# Mutational analysis of a minibinder against a putative CoA-binding protein

The target, a putative CoA-binding protein from the Terrabacteria group, is represented by this sequence: MLVMTSLQSNSDDNTIRDILTNAKVIAVVGHSDKPHRTSYQIAQFLRSVGYRVYPVNPAVAEIEGQPSYPTLKEIPESVDIVNVFRRSEHLSEIVDEAIAIGAKTVWAQLGVSDAAAARKAIGAGLNIIMDACIKVEYLRLKM

The starting design is a minibinder of 72 residues: MSLLEVYKKIFKEMKEEFEKMFKEGKKEEAKIILKIMIKILDEALKVEGITKEDLRDVIIEIELQLLQIKNN

In silico complex, binder last:
């Protein structure tokens, strides 16, 4: 559908399906410790469908007995997807961190986008998805 | 009560009606409710001071409801 493919400058369905299929490890940047928050609920969904999820939030030491990491660099394994729940003005610096650790994709949640950050990600060879919910796309693509 | 809070209450109530109709097998009635929810969402997002981030959970729920209708 033309509207879907142009809405957030997102990748086509085949690319999104490949990203979701090949990923094993997801970092959730801005992961809340409060169960009612979107980032918490989406992280729980990702765990429920088999992804290994690392919370990244310097303001929180622990989320339900799991360590929260202050930055992406502290995560003890390769990260496939960096899922961003921080405000759009933080996206460019998070892209820098994603590049530095060799992540494959940056995925920014509904309401999170920055055109300059997207150009930086693309220029560095990363997939970039913005203004989209990873749970909705997972379910929409019947993963 | 702020305008944002009024919208959120409306969406909560309409979500409950959607789920009731869907559970009762009233698929066409559920579609009508969802169509109205989408129209109200479009209006809410035009209000100064209301952002997509403010209504993120509502948008997610509507997108999931669209999938429910499509897949059933």
């Amino acid at each position: 559908m033309l509207v879907m493919t142009s809405l957030q400058s997102n990748s086509d369905d085949n690319t999104i399906r490949d990203i979701l299929t090949n990923a094993k490890v997801i970092a959730v940047v801005g992961h809340s410790d409060k169960p009612h928050r979107t980032s918490y609920q989406i992280a729980q969904f990702l765990r429920s469908v088999g992804y290994r999820v690392y919370p990244v939030n310097p303001a929180v030491a622990e989320i339900e007995g799991q360590p929260s990491y202050p930055t992406l660099k502290e995560i003890p394994e390769s990260v496939d997807i960096v899922n961003v729940f921080r405000r759009s003005e933080h996206l460019s610096e998070i892209v820098d961190e994603a590049i530095a650790i060799g992540a494959k994709t940056v995925w920014a949640q509904l309401g999170v986008s920055d055109a300059a950050a997207a150009r930086k990600a693309i220029g560095a060879g990363l997939n970039i998805i913005m203004d989209a919910c990873i749970k909705v796309e997972y379910l929409r693509l019947k993963m | 009560m702020s305008l944002l809070e009024v919208y959120k209450k409306i969406f909560k109530e309409m979500k409950e009606e959607f789920e009731k109709m869907f559970k009762e097998g009233k698929k066409e009635e559920a579609k009508i409710i969802l169509k109205i929810m989408i129209k109200i969402l479009d209006e809410a997002l035009k209000v100064e001071g209301i952002t997509k981030e403010d209504l993120r959970d509502v948008i997610i729920e509507i997108e999931l409801q669209l999938l429910q209708i499509k897949n059933n």

The binder meets the target through its third helix. At one end, binder Lys52 forms a salt bridge with target Asp131, while binder Arg56 and Asp57 hydrogen-bond to the target's Leu110 backbone and Thr38, respectively. In the middle, binder Ile59 and Ile60 rest on the target loop residue Leu110. Further along, binder Glu63, Leu64 and Leu67 lie against a target helix bearing Val136, Leu139 and Arg140.

All structures and binding outcomes here are predictions, unsupported by experimental measurement. Each mutant is built on, and compared with, the best design so far, called the baseline. Mutation names always refer to the binder.

## Glu63Phe

When introduced into this binder, Glu63Phe is predicted to impair binding. The glutamate, in the third helix, touches only target Val136, whereas the ring also reaches Val3, Leu7 and Leu110. Binder Ile38 and Leu41 gain contacts with the target's N-terminus, but binder Leu64 leaves Val136. The ring may be too bulky to settle here despite its additional hydrophobic contacts.

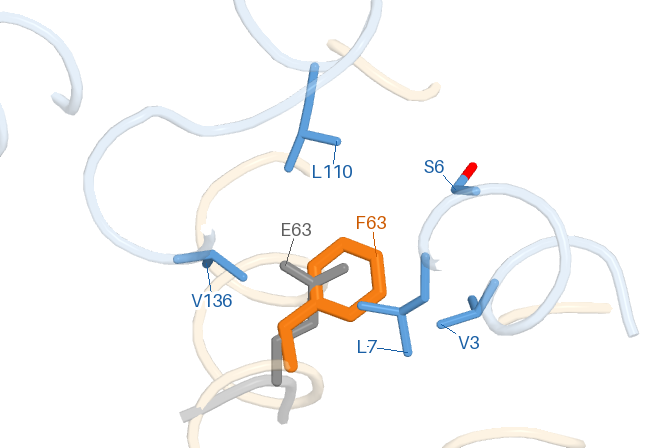
Glu63Phe near target Val3, Leu7, Leu110 and Val136, with the old side chain in gray, the new one in orange and target residues in blue. Each close-up shows one of several predicted models, with close polar atoms joined by dashes; the text counts only contacts that most of the models share.

## Leu67Met

For Leu67Met, the predicted result is weaker binding. Near the end of the third helix, leucine packs against target Leu139 and Arg140. Methionine keeps both and adds Val136, while binder Leu64 loses that same residue. A flexible, unbranched chain plausibly fits this surface less well than leucine does.

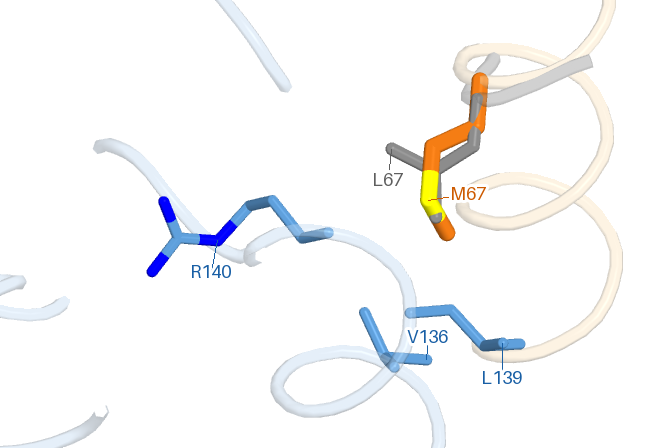
Leu67Met beside target Val136, Leu139 and Arg140.

## Leu67Asn

The Leu67Asn mutant falls far below the baseline in predicted binding. No reliable bound arrangement emerges, so new contacts cannot be assigned. Asparagine is close to leucine in size but polar, which suggests that target Leu139 and the aliphatic part of Arg140 need a nonpolar partner.

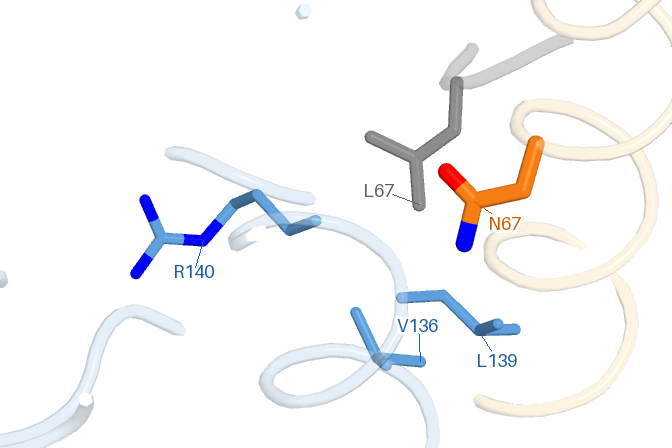
Leu67Asn with target Val136, Leu139 and Arg140.

## Arg56Gln

With Arg56Gln, the binder's hold on the target is expected to loosen. Arginine lies against target Thr38, Gln109 and Leu110 and hydrogen-bonds to the Leu110 backbone. The shorter, neutral glutamine still touches Thr38 and Leu110, but loses Gln109 and the hydrogen bond. Reduced contact with this loop may account for the predicted decline.

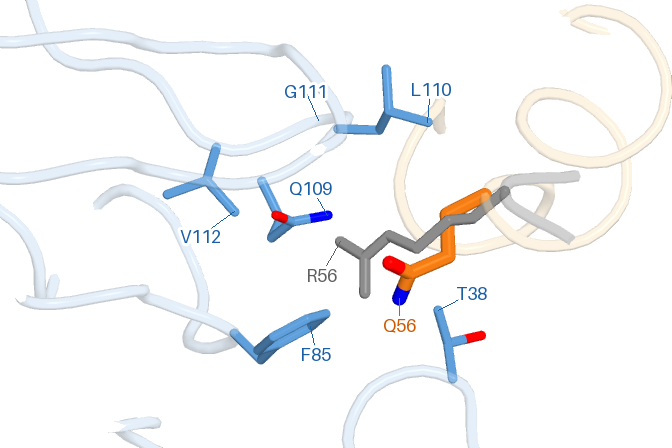
Arg56Gln among target Thr38, Gln109, Leu110 and neighboring residues.

## Glu63Ser

Introducing Glu63Ser has essentially no effect on predicted binding, and the baseline stays as it is. Serine retains the contact with target Val136 and adds Leu7, so the carboxylate appears dispensable. Binder Leu64 loses Val136, as it does with Glu63Phe; that loss alone is therefore unlikely to explain the phenylalanine result.

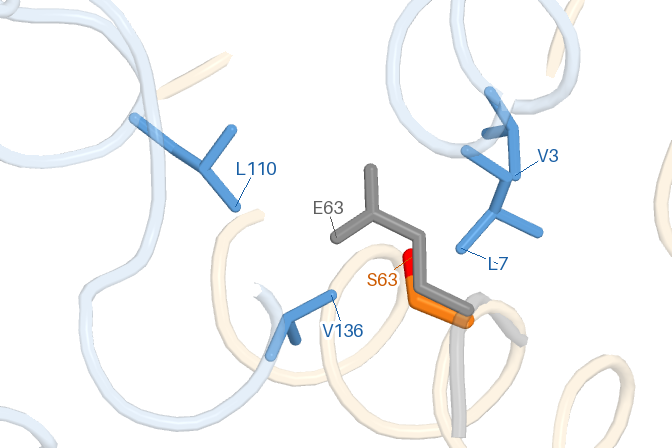
Glu63Ser near target Val3, Leu7, Leu110 and Val136.

## Ile60Asn

Ile60Asn is expected to bring much weaker binding. Isoleucine sits at the center of the binding helix, against target Leu110 and Cys133, and the mutant cannot be placed on the target with confidence. A polar amide would be costly to bury against these nonpolar side chains, so the position probably serves as a hydrophobic anchor.

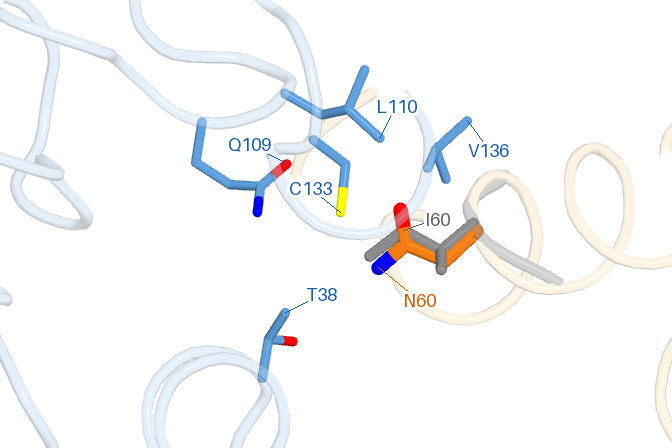
Ile60Asn laid onto the baseline's pose, with target Leu110, Cys133 and surrounding residues.

## Glu53Arg

In the model, Glu53Arg performs much like the baseline and is not adopted. The glutamate, early in the third helix, only grazes target Arg87. Arginine packs against that residue and hydrogen-bonds to the backbone of target Phe85, but also brings positive charge close to target Arg37 and Arg87. The added contacts and the repulsion may roughly cancel.

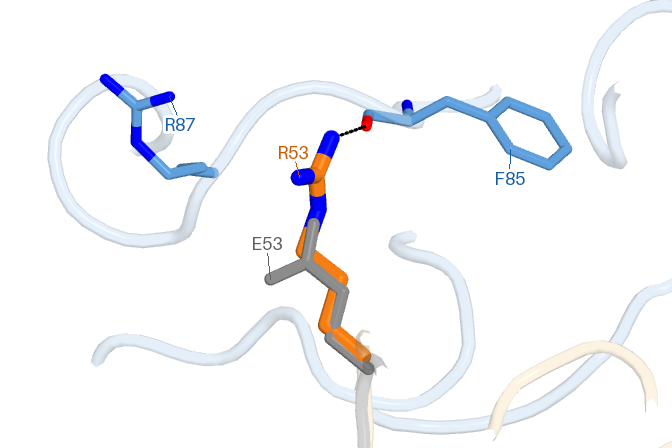
Glu53Arg beside target Phe85 and Arg87.

## Asp57Thr

Asp57Thr gives a looser predicted grip on the target. Both aspartate and threonine hydrogen-bond to target Thr38, so the contacts do not explain the difference. The carboxylate may be the better acceptor, or the β-branched threonine may suit the third helix less well.

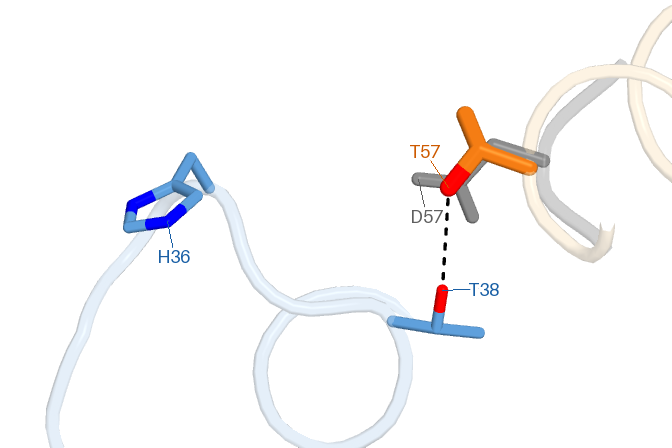
Asp57Thr next to target His36 and Thr38.

## Glu63Gln

Placed in this binder, Glu63Gln improves predicted binding and is carried forward as the new baseline. Glutamine packs against target Val136 just as glutamate does, so no new contact accounts for the gain. One interpretation is that a neutral side chain of the same shape is easier to accommodate beside a nonpolar surface. Serine also removes the charge, without benefit, so glutamine's length or its amide presumably matters as well.

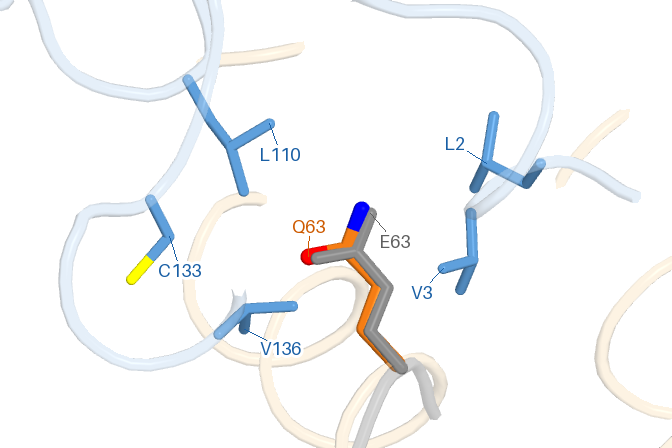
Glu63Gln with target Leu2, Val3, Leu110, Cys133 and Val136.

## Ile59Met

The predicted consequence of Ile59Met is poorer binding. Methionine preserves the isoleucine's contact with target Leu110, but the neighboring binder Ile60 loses its own. The longer side chain may disturb the way these two residues share the target leucine.

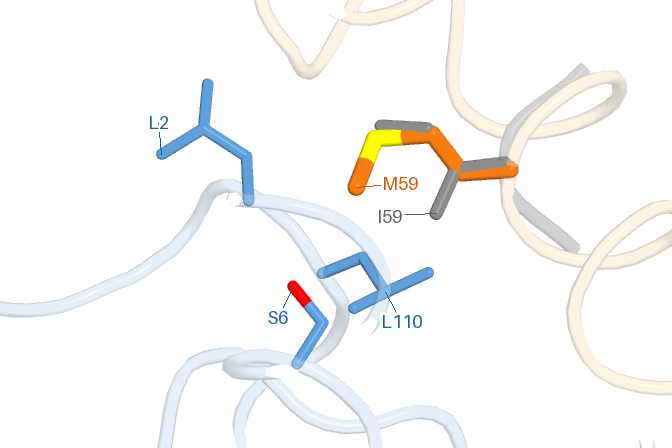
Ile59Met near target Leu2, Ser6 and Leu110.

## Met14Leu

The Met14Leu mutant matches the baseline in predicted binding and is not retained. Position 14 lies in the first helix, and neither residue makes persistent contact with the target. A conservative exchange away from the interface would be expected to matter little.

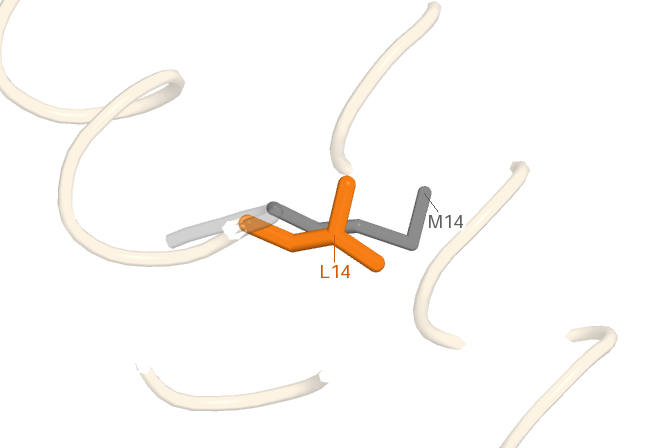
Met14Leu, with no target residue close enough to be drawn.

## Leu67Lys

Leu67Lys is computed to loosen the binder's hold greatly. The leucine's packing on target Leu139 and Arg140 gives way to a complex with no dependable pose. Lysine would put a positive charge on a nonpolar patch and next to an arginine. Since neutral asparagine also fares very badly, the loss of hydrophobic character is probably the shared cause, with repulsion a possible addition.

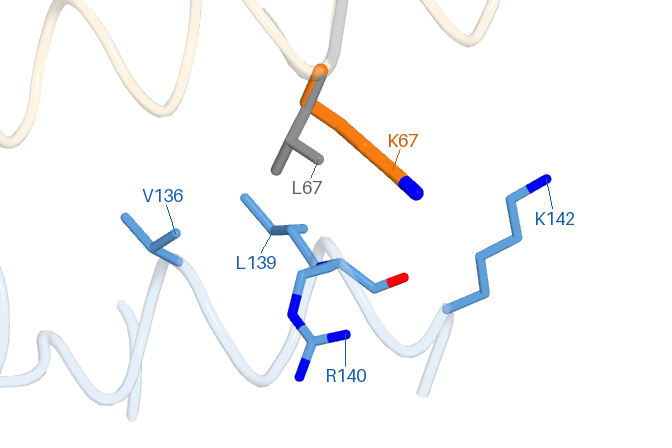
Leu67Lys laid onto the baseline's pose, beside target Val136, Leu139, Arg140 and Lys142.

## Leu66Gln

Once introduced, Leu66Gln strengthens predicted binding, and the baseline becomes Glu63Gln+Leu66Gln. The leucine, late in the third helix, has no lasting contact with the target. Glutamine hydrogen-bonds to the backbone of target Met1 and Val3 and packs against Leu2. In the binder's second helix, Ile38 and Leu41 now meet target Val3, and Leu45 meets Met4.

An amide can both donate and accept hydrogen bonds, which suits the exposed backbone of a loop. It appears to secure the target's N-terminal segment so that its nonpolar side chains lie against the second and third helices. In this baseline, binder Gln63 also bonds to the Val3 backbone, and binder Lys52 to that of Met4.

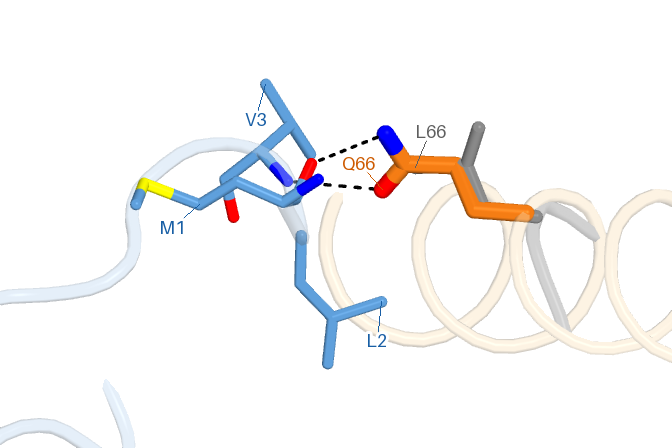
Leu66Gln alongside target Met1, Leu2 and Val3.

## Gln63Trp

For Gln63Trp, far weaker binding is predicted. Glutamine now packs between target Leu2 and Val136 and bonds to the Val3 backbone, whereas the tryptophan mutant yields no trustworthy bound structure. The large indole probably crowds this space and cannot reproduce the amide's interaction. Together with Glu63Phe, the result argues against aromatic bulk here.

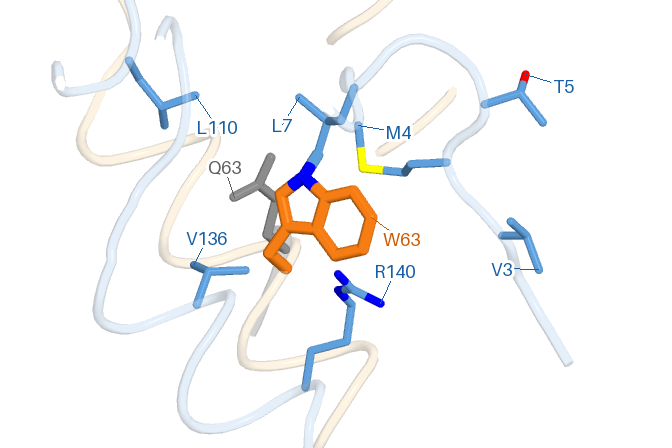
Gln63Trp among target Val3, Met4, Leu110, Val136 and nearby residues.

## Arg56Gln in the Glu63Gln+Leu66Gln background

In this background, Arg56Gln is predicted to bind about as well as the baseline, which keeps its arginine. Glutamine gives up target Thr38, but this time retains both the Gln109 contact and the hydrogen bond to the Leu110 backbone. That may be why the mutation is now tolerated, although the enlarged interface could also make the binder less reliant on this position. A mutation's effect can thus depend on the design that receives it.

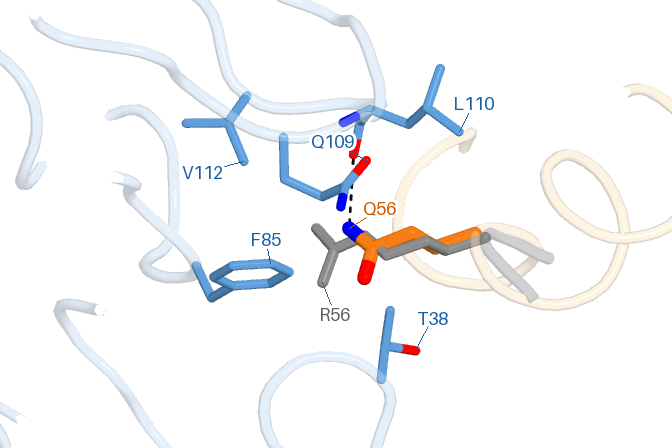
Arg56Gln with target Thr38, Phe85, Gln109, Leu110 and Val112.

## Lys52Arg

Lys52Arg slackens the modelled hold on the target. Both side chains form the salt bridge with target Asp131 and a hydrogen bond to the Met4 backbone, but only lysine packs against Met4, Gly111 and Asp131. Positive charge alone seems insufficient; the slender lysine probably fits between these loops better than a broad guanidinium group.

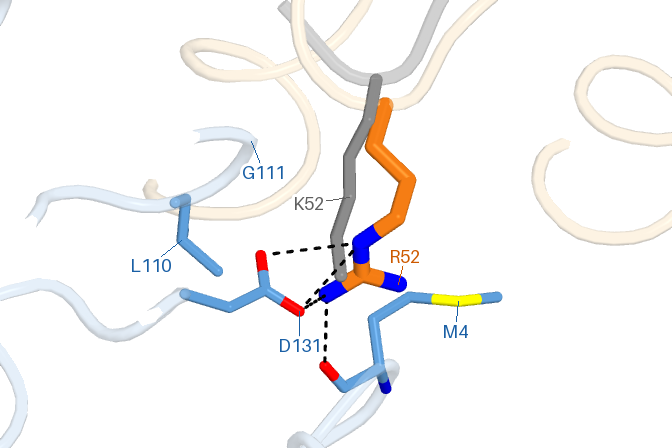
Lys52Arg near target Met4, Leu110, Gly111 and Asp131.

## Ile59Met in the Glu63Gln+Leu66Gln background

Introduced into the present baseline, Ile59Met again impairs predicted binding. Either residue touches target Met4 and Leu110, but with methionine, binder Ile60 once more loses Leu110. The same loss in two backgrounds supports the inference that a compact, branched residue at 59 lets its neighbor pack properly.

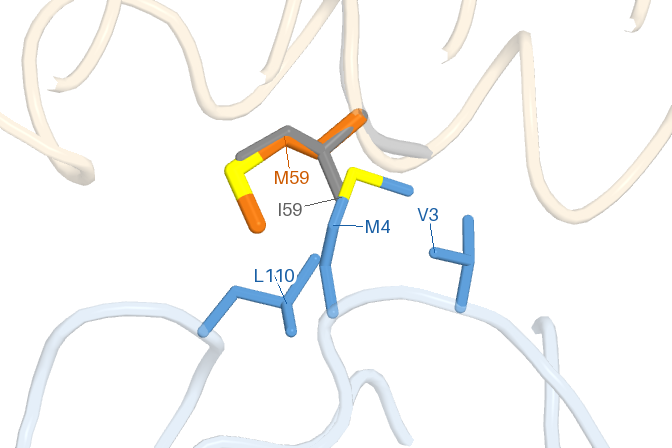
Ile59Met beside target Val3, Met4 and Leu110.

## Arg56Asn

The prediction for Arg56Asn is much poorer binding. Asparagine keeps the hydrogen bond to the target Leu110 backbone and packs on that residue, but loses Thr38 and Gln109, while binder Lys52 loses target Gly111. The hydrogen bond alone is therefore unlikely to be enough. Among the variants at 56, those that lose Gln109 fare worse, suggesting that reach matters. Asparagine's low helix propensity may add to the penalty.

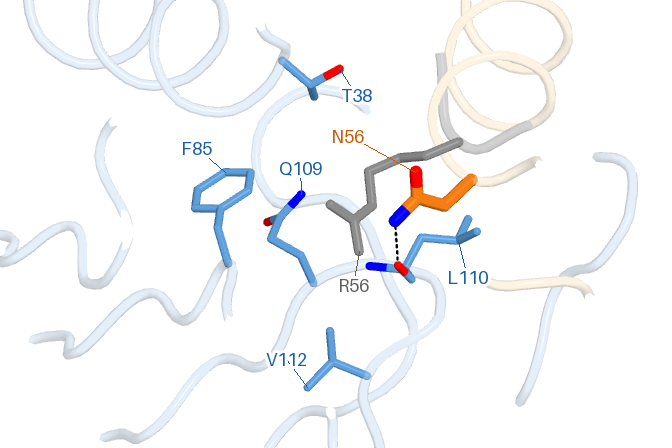
Arg56Asn among target Thr38, Phe85, Gln109, Leu110 and Val112.

## The resulting design

The best design overall is Glu63Gln+Leu66Gln, which has a confidently modelled interface and is predicted to bind better than the starting design.

Its sequence is: MSLLEVYKKIFKEMKEEFEKMFKEGKKEEAKIILKIMIKILDEALKVEGITKEDLRDVIIEIQLQQLQIKNN

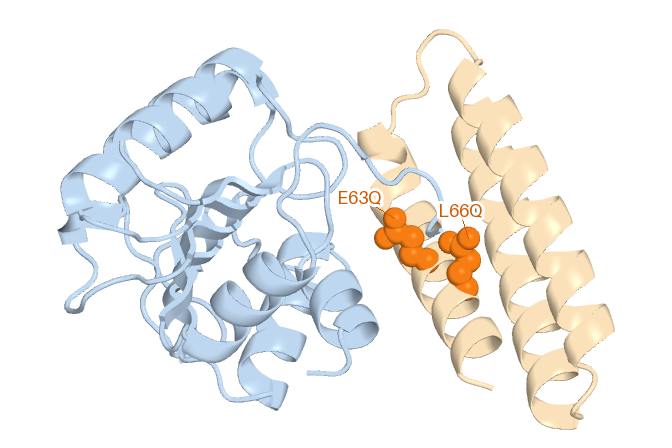
The whole final complex, with the target in pale blue, the binder in pale orange and the side chains that differ from the start as orange spheres.

## What the predictions favor

The predictions favor a binding helix with branched hydrophobic residues: Ile59 and Ile60 against target Leu110, with Ile60 also on Cys133, and Leu67 against target Leu139 and Arg140. Binder Leu64 adds a contact with target Val136, though its importance is untested.

Around this core, they favor polar side chains of particular shapes. Glutamines at 63 and 66 engage the target's N-terminal backbone, while binder Ile38, Leu41, Leu45 and Ile62 cover target Val3 and Met4. Lysine is preferred at 52 for target Asp131, and aspartate at 57 for target Thr38. Position 56 appears to need enough length to meet both Gln109 and the Leu110 backbone, which arginine provides, as does glutamine in the final background.

The substitutions to avoid are polar residues at 60 and 67, methionine at 59 and 67, aromatic rings at 63, asparagine at 56, threonine at 57 and arginine at 52. Preserving a charge or adding contacts does not by itself improve predicted binding. This target appears to reward close-fitting nonpolar packing, bordered by neutral amides that can pair with its exposed backbone.